# Editing a nanobody against a DUF6974 domain-containing protein

The target is a DUF6974 domain-containing protein from Alphaproteobacteria.

Target sequence: MLVNFTSGVFRSEKEMELYQFRWSQVRDKYLPLLREQGLVRYAGMKIWNKHGKTQMGWLFEYSDPEAYKRCQSIFKEIEADMGDLELQLTAYRGVVIEDYDWKS

Starting nanobody, numbered sequentially: QVQLVESGGGSVQPGESLRLSCQASGRIDDFAAMAWYRQAPGKQRELVARITATGTTKYGDSAWGRFTISRDNTRNTVYLQMTSLNVEDTAVYYCNGYGGRGGDTWTLRNYWGRGTQVTVSS

Co-folded model of the target and the binder:
């Protein structure tokens, strides 16, 4: 399993809210496509502990590194549909070496 | 620093064709979409054509059926083939790229070329 965490820093709260709204308009088109390519979990979050920044985070869990590769063209389509909103992105990717799931 | 440079503009007569080129200083694969916009004097800038990284295209109302956008990733170039030009197509044509360079830290934003003049006159 490969995990990607991406953070996005927005110029303003209003731009972050507009970004989230646009995502809510298109996510039902794209989440099934990503799932078909091996995305097994998605979690979007508002990051609240970075003083002075307007920031979101996105967690992506993939079945394997090839699933990550297959999803990249879909993410480019998502970016194209998100339009002219500006944000700075930073991504971290790793292979899972311990995995516990207690939430059931 | 991504730079977009348009070429192929010029003066033509109604009914003629032109091909515009936009060469990027970086990889066009790093953009989510590439597009052509135009702005005539006294008018707002409008979308002419757009192509995504996977080849999906969209055309503005004024361009539909007459213009074709295409991309060549090996040359880092996006083209606009314009046919059946008329006087209303006279404008400055701008290359646009939305997205950013690849890697683990990047900025999603719009990048603009300086434009190329297209003039259609009898």
């Amino acid at each position: 399993m490969l995990v990607n965490f991406t953070s996005g820093v927005f110029r303003s709260e209003k731009e972050m809210e507009l970004y989230q709204f646009r995502w809510s308009q298109v996510r039902d088109k794209y989440l099934p496509l990503l799932r078909e390519q091996g995305l097994v979990r998605y979690a979007g979050m508002k990051i609240w502990n970075k003083h002075g920044k307007t920031q979101m985070g996105w967690l992506f869990e993939y079945s394997d590194p090839e699933a990550y590769k297959r999803c990249q063209s879909i993410f480019k389509e998502i970016e194209a549909d998100m339009g002219d909103l500006e944000l700075q992105l930073t991504a971290y990717r790793g292979v899972v070496i311990e995995d516990y799931d207690w939430k059931s | 620093q991504v730079q977009l440079v348009e070429s192929g503009g010029g003066s033509v007569q109604p009914g003629e064709s032109l091909r515009l080129s936009c060469q990027a200083s970086g990889r066009i694969d790093d953009f989510a979409a590439m597009a052509w916009y135009r702005q005539a004097p006294g008018k707002q800038r409008e979308l002419v054509a757009r192509i995504t990284a996977t080849g999906t295209t969209k055309y503005g109302d004024s361009a539909w059926g007459r213009f074709t956008i295409s991309r060549d990733n090996t040359r880092n170039t996006v083209y606009l083939q314009m046919t059946s030009l008329n006087v209303e197509d006279t404008a400055v044509y701008y290359c646009n790229g939305y997205g950013g360079r690849g890697g683990d830290t990047w900025t999603l934003r719009n990048y603009w070329g300086r434009g190329t003049q297209v003039t259609v006159s009898s």

All complexes here are computed models, and the binding outcomes are predictions, not measurements.

## 1. A53E/T56H

In the nanobody's CDR2, A53 rests against K76 of the target's helix, and T56 grazes target E77. Due to A53E/T56H, the predicted interaction is undermined. The model finds no reliable pose, so contacts cannot explain the loss. The starting design remains the template, the best design so far.

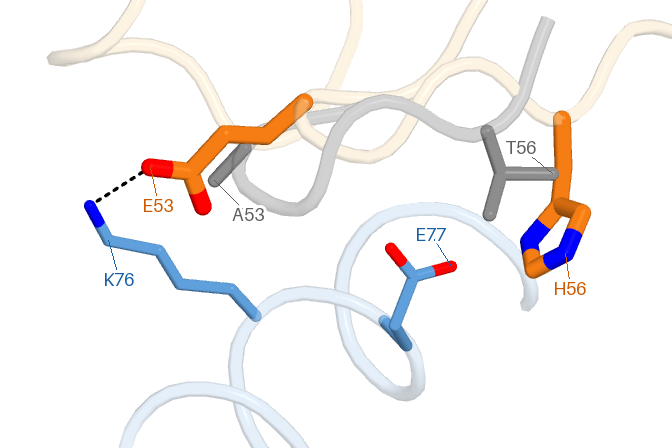
A53E/T56H near target K76 and E77, with old side chains gray, new ones orange and target residues blue. Throughout, dashed lines are the polar contacts of just the one model drawn; the description keeps to bonds found in a majority of the models.

## 2. A32S/N110R

A32 in CDR1 lies against target E79 and A80, while N110 in CDR3 only brushes target D84 and E86. The short version for A32S/N110R: likely better binding. S32 touches K76 and hydrogen-bonds to E79, and R110 forms a salt bridge with D84. Both plausibly suit this acidic surface, though their contributions cannot be separated. This becomes the template.

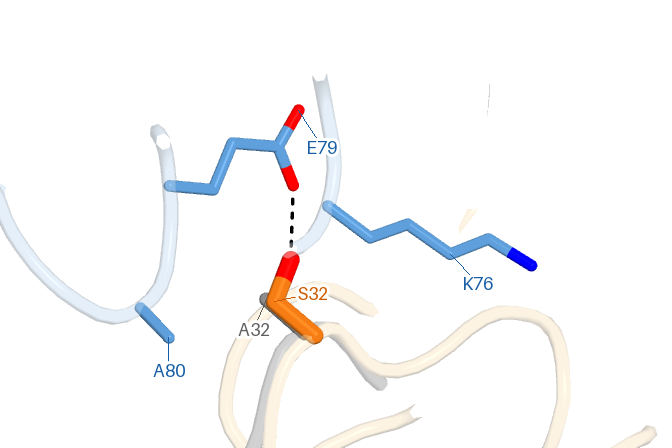
A32S beside target K76, E79 and A80.

## 3. Y98W/W106I

In CDR3, Y98 contacts target E79, G83 and D84 and hydrogen-bonds to the L85 backbone. W106 covers L89 and A91 on the target's strand, pairing backbones with L89. The Y98W/W106I variant's predicted binding underperforms the template. W98 lies along target loop residues 83–86 and bonds to the E79 and G83 backbones. I106 keeps the pairing but leaves A91, a possible cost. Neither edit is kept.

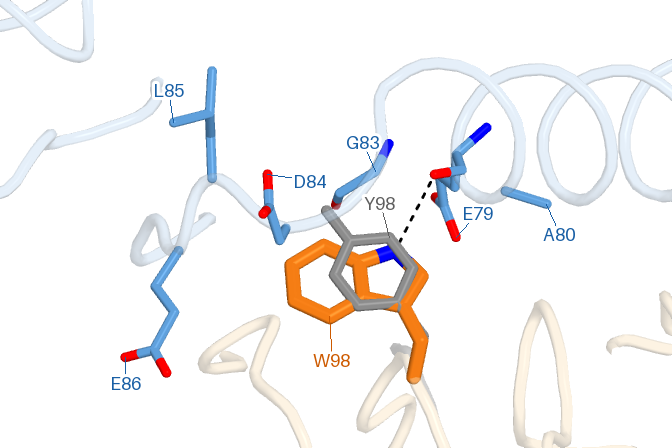
Y98W with target E79, A80 and G83 through E86.

## 4. Y98F/R110N

This variant removes the hydroxyl from Y98, which bonds to the target's L85 backbone, and reverts R110, the partner of target D84. Due to Y98F/R110N, the modelled interaction is weakened, and the template stays. F98 touches D84 and L85 without hydrogen bonding. N110 bonds to E86 and the D84 backbone, and binder T105 to target T90, but these apparently cannot replace the lost hydroxyl and salt bridge.

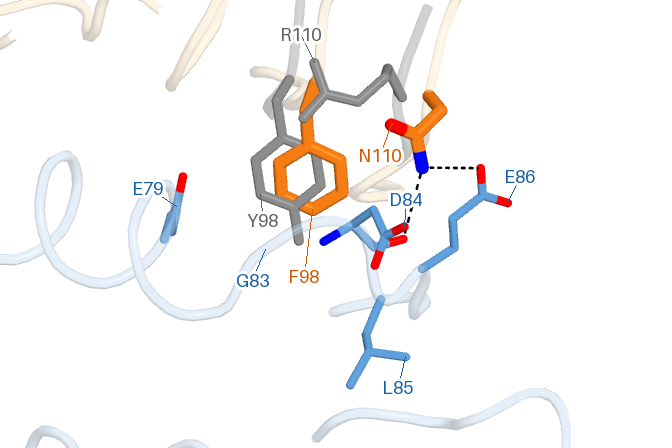
Y98F/R110N with target E79 and G83 through E86.

## 5. T54Q/Y98N

T54 in CDR2 touches target S73 and hydrogen-bonds to E77, while Y98 spans the target's helix end and adjoining loop. The short version for T54Q/Y98N: likely worse binding. Q54 keeps only the S73 contact. N98 bonds to the E79 backbone but lacks the ring's packing, and binder S32 loses its E79 bond. Any of these losses could matter, and both edits are dropped.

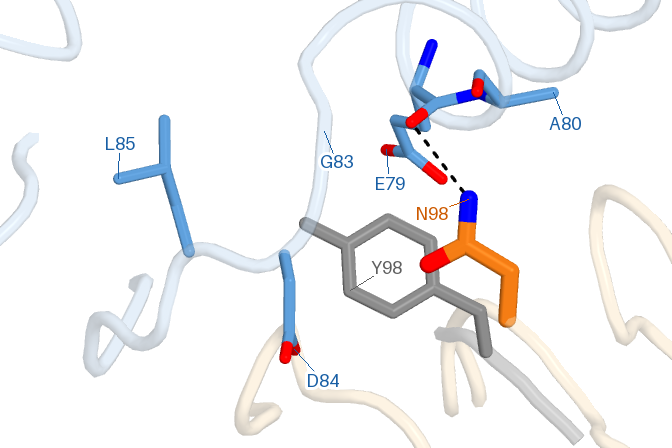
Y98N with target E79, A80 and G83 through L85.

## 6. W106I

Here only W106 changes, the residue covering target L89 and A91. The W106I variant's computed binding falls short of the template, which stays. I106 still pairs with and touches L89, and binder T105 now meets target Q88. In this setting, the smaller side chain probably gives up useful hydrophobic coverage at A91.

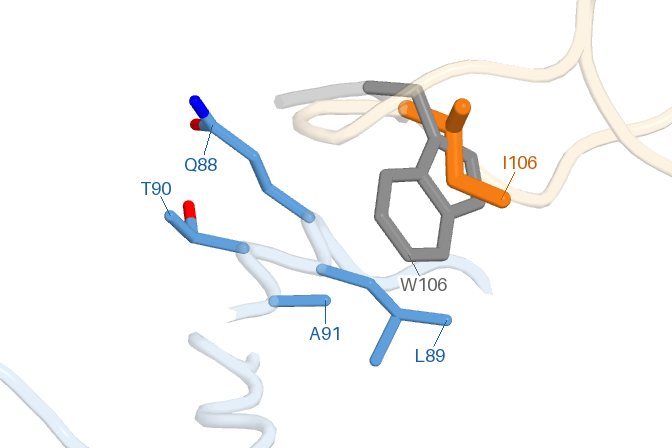
W106I beside target Q88 through A91.

## 7. F31L/S32P

In CDR1, F31 has no consistent target contact, while S32 touches target K76 and bonds to E79. Due to F31L/S32P, the predicted interaction is undermined. L31 also stays clear of the target. P32 touches K76 and E79 but cannot donate a hydrogen bond, and binder R110 loses its D84 salt bridge. Lost polar contacts or an altered CDR1 shape could be responsible. The template is unchanged.

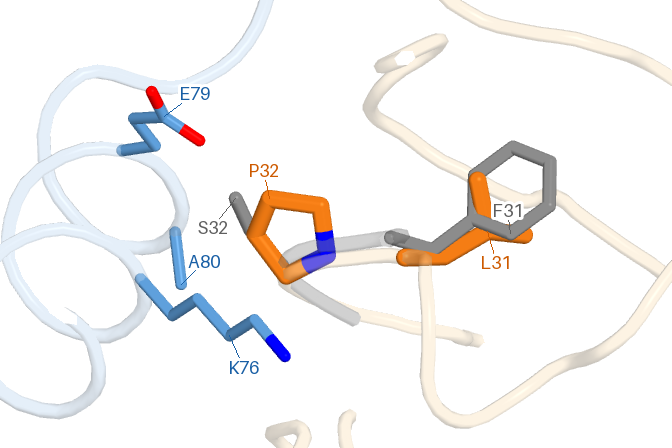
S32P/F31L with target K76, E79 and A80.

## 8. G100L/W106I

G100 in CDR3 makes no lasting target contact, and W106 covers target L89 and A91. The short version for G100L/W106I: likely better binding. I106 now reaches E79 as well as L89, binder R101 meets target K76, and Y98 stops packing against G83.

Since W106I alone scores a predicted loss, G100L makes the difference in this pairing. Yet L100 has no persistent target contact either, so it may act by reshaping or stiffening CDR3. Both edits enter the template.

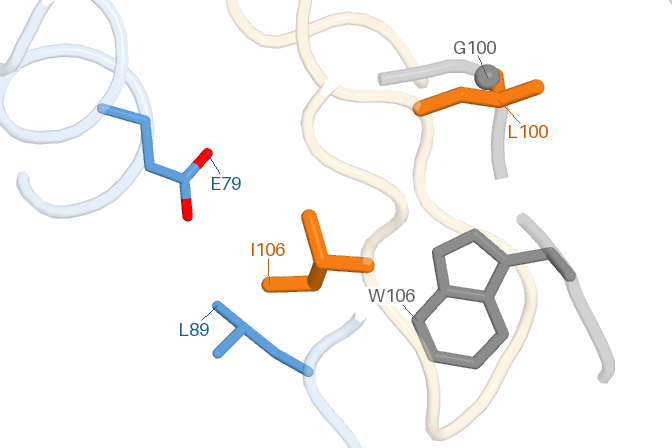
W106I/G100L with target E79 and L89, the old binder overlaid on the new pose.

## 9. Y98W

Y98 now touches target D84 and bonds to the G83 and L85 backbones. The Y98W variant's predicted binding outperforms the template and is carried forward. W98 keeps the D84 contact and bonds to the E79 backbone, while binder G103 gains a backbone hydrogen bond to target R93. Tryptophan offers both a broad ring and a donor, which may suit this site. Variant 3 lacks L100, and its loss could simply reflect W106I.

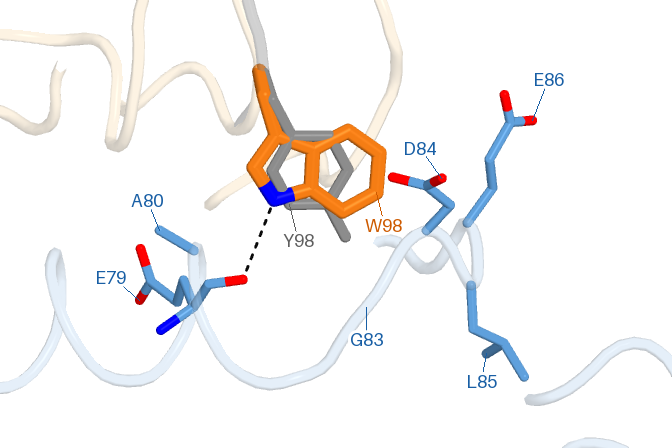
Y98W with target E79, A80 and G83 through E86.

## 10. A33Y/L108R

Binder A33 just skims target A80. L108 in CDR3 nestles against target E79 and L87 and pairs backbones with L87. Due to A33Y/L108R, the predicted interaction is severely undermined, so both are discarded.

Y33 presses against A80. R108 keeps the pairing, touches Y19, L87 and L89, forms a salt bridge with E79 and bonds to the G83 and L85 backbones. Meanwhile, binder S32 loses target K76 and W98 loses its E79 bond. Burying a charge among leucines, or crowding from the tyrosine, may outweigh the added contacts.

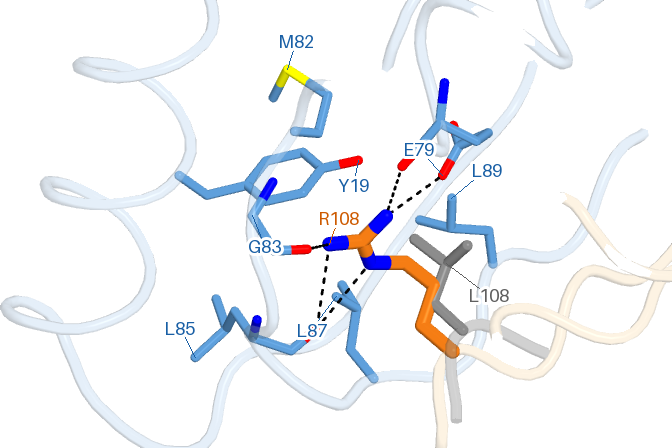
L108R with target Y19, E79, M82, G83, L85, L87 and L89.

## 11. R101L/L108I

R101 in CDR3 lies against target K76 and forms a salt bridge with E79, which L108 touches along with L87. The short version for R101L/L108I: likely much worse binding. No dependable pose emerges. Losing the charge or moving the side-chain branch at 108 could hurt, but no contacts show which. The template stays.

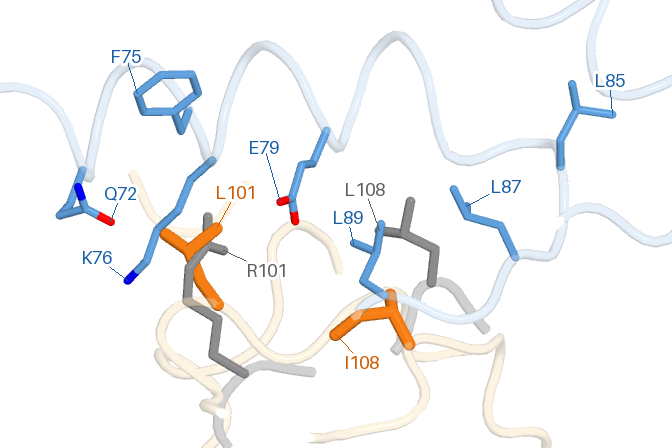
L108I/R101L with target Q72, F75, K76, E79, L85, L87 and L89.

## 12. T52G/W98F

T52 in CDR2 touches and hydrogen-bonds to target E77. W98 contacts target D84 and bonds to the E79 backbone. The T52G/W98F variant's modelled binding trails the template, and it is set aside. G52 hardly reaches E77, although the backbones of binder A53 and T54 now bond to it. F98 contacts A80 instead of D84. Both edits remove a side-chain donor, a plausible shared cause.

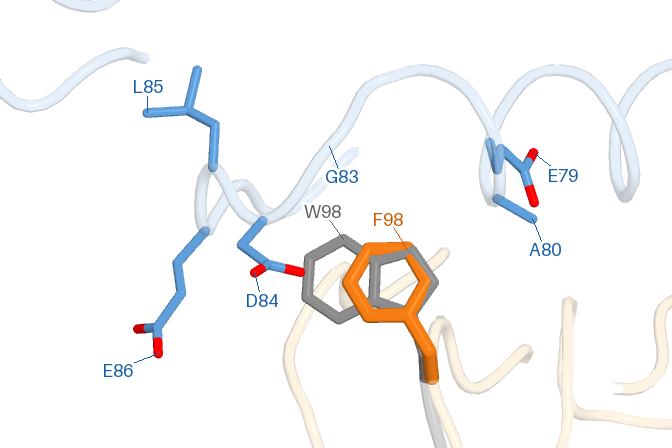
W98F with target E79, A80 and G83 through E86.

## 13. D29G/I106F

D29 in CDR1 holds target K76 through a salt bridge and a backbone hydrogen bond. I106 touches target E79 and L89. Due to D29G/I106F, the predicted interaction is greatly weakened. G29 keeps only the backbone bond, and F106 retains L89 but leaves E79. Binder W98 gains contacts with G83 and L85, but T56 loses its bond to target E77 and G103 its bond to R93. The missing salt bridge and a shifted fit may both contribute. Neither edit is kept.

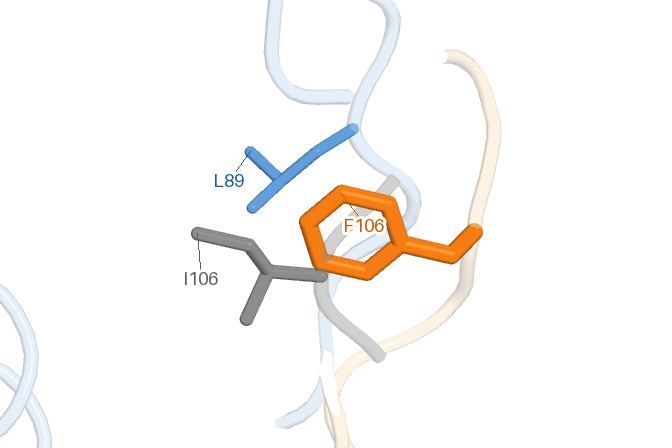
I106F beside target L89, the old binder overlaid on the new pose.

## 14. T105V/L108N

T105 in CDR3 lightly touches target Q88 through T90, while L108 sits against E79 and L87. The short version for T105V/L108N: likely far worse binding. V105 meets Q88 and binder W98 meets G83. N108 retains its L87 pairing and contact but loses E79. A polar amide probably suits this leucine-lined spot poorly, although T105V may share the blame. The template stands.

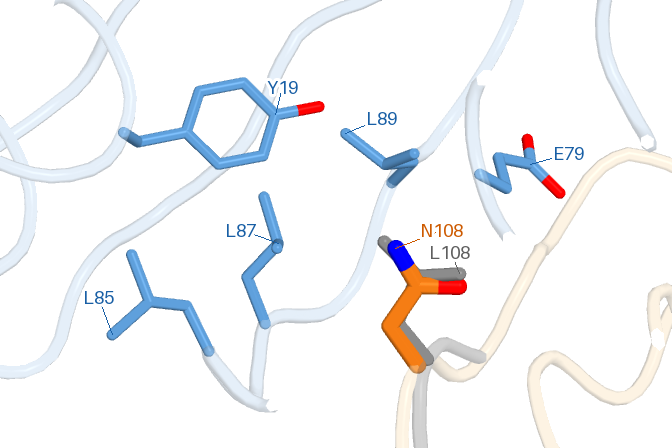
L108N with target Y19, E79, L85, L87 and L89.

## 15. S32H

Binder S32 sits against target K76 and E79, hydrogen-bonding to the latter. The S32H variant's predicted binding falls far below the template, and the edit is dropped. The model yields no trustworthy pose to inspect, but histidine may be too bulky this close to the helix.

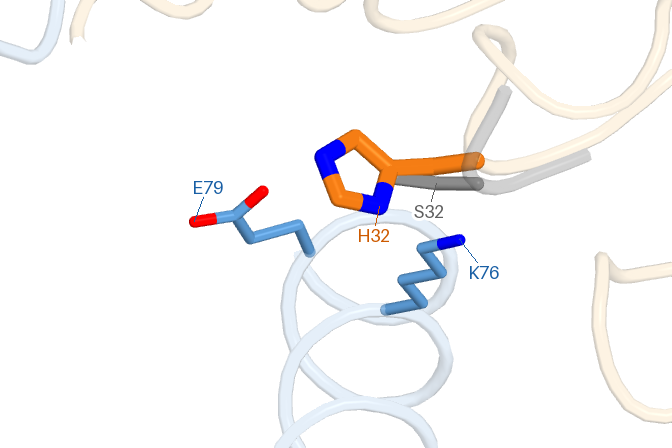
S32H beside target K76 and E79.

## 16. T56V/L108G

Binder T56 now hydrogen-bonds to target E77, and L108 contacts E79 and L87. Due to T56V/L108G, the predicted interaction is badly undermined. With no credible pose, the reason is an inference from chemistry: valine lacks the hydroxyl, and glycine removes leucine's packing. The template stays.

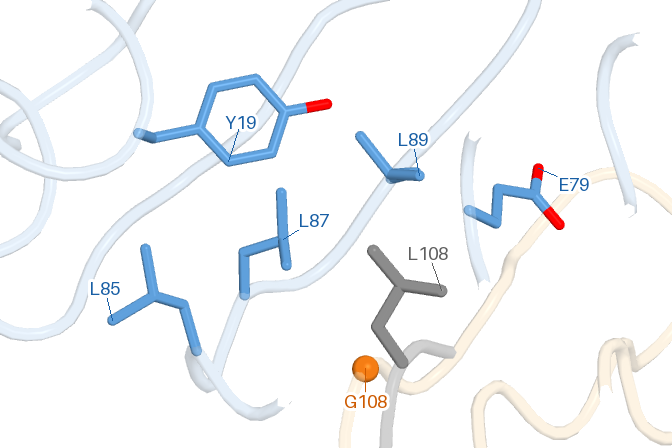
L108G with target Y19, E79, L85, L87 and L89.

## What the predictions favor

The best design is variant 9, carrying A32S/Y98W/G100L/W106I/N110R. It is predicted to bind far better than the start, with a confidently modelled interface.

Final sequence: QVQLVESGGGSVQPGESLRLSCQASGRIDDFSAMAWYRQAPGKQRELVARITATGTTKYGDSAWGRFTISRDNTRNTVYLQMTSLNVEDTAVYYCNGWGLRGGDTITLRRYWGRGTQVTVSS

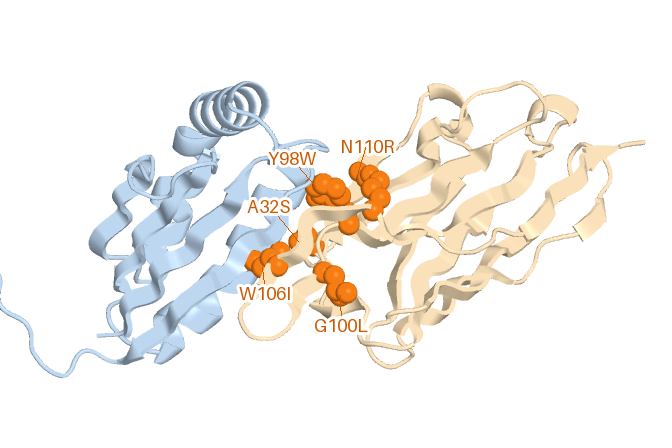
The final complex, with the target pale blue, the binder pale orange and side chains that differ from the start as orange spheres.

Along the target's helix, the predictions favor complementary charges and compact hydroxyl side chains. Binder D29 pairs with target K76 and R101 with E79. A small serine at 32 also bonds to E79, while threonines at 52, 54 and 56 bond to E77. At the target's acidic loop, the models favor arginine at 110 and a ring with a donor at 98, ideally tryptophan in this CDR3.

Against the target's strand, binder residues 104, 106 and 108 pair backbones with A91, L89 and L87. Leucine appears best at 108, since every replacement comes with a large predicted loss, though always beside another edit. Isoleucine at 106 is favored only alongside L100.

The predictions argue against bulk at 32, polar or tiny side chains at 108, and stripping the charges and donors that face target K76, E77, E79 and D84.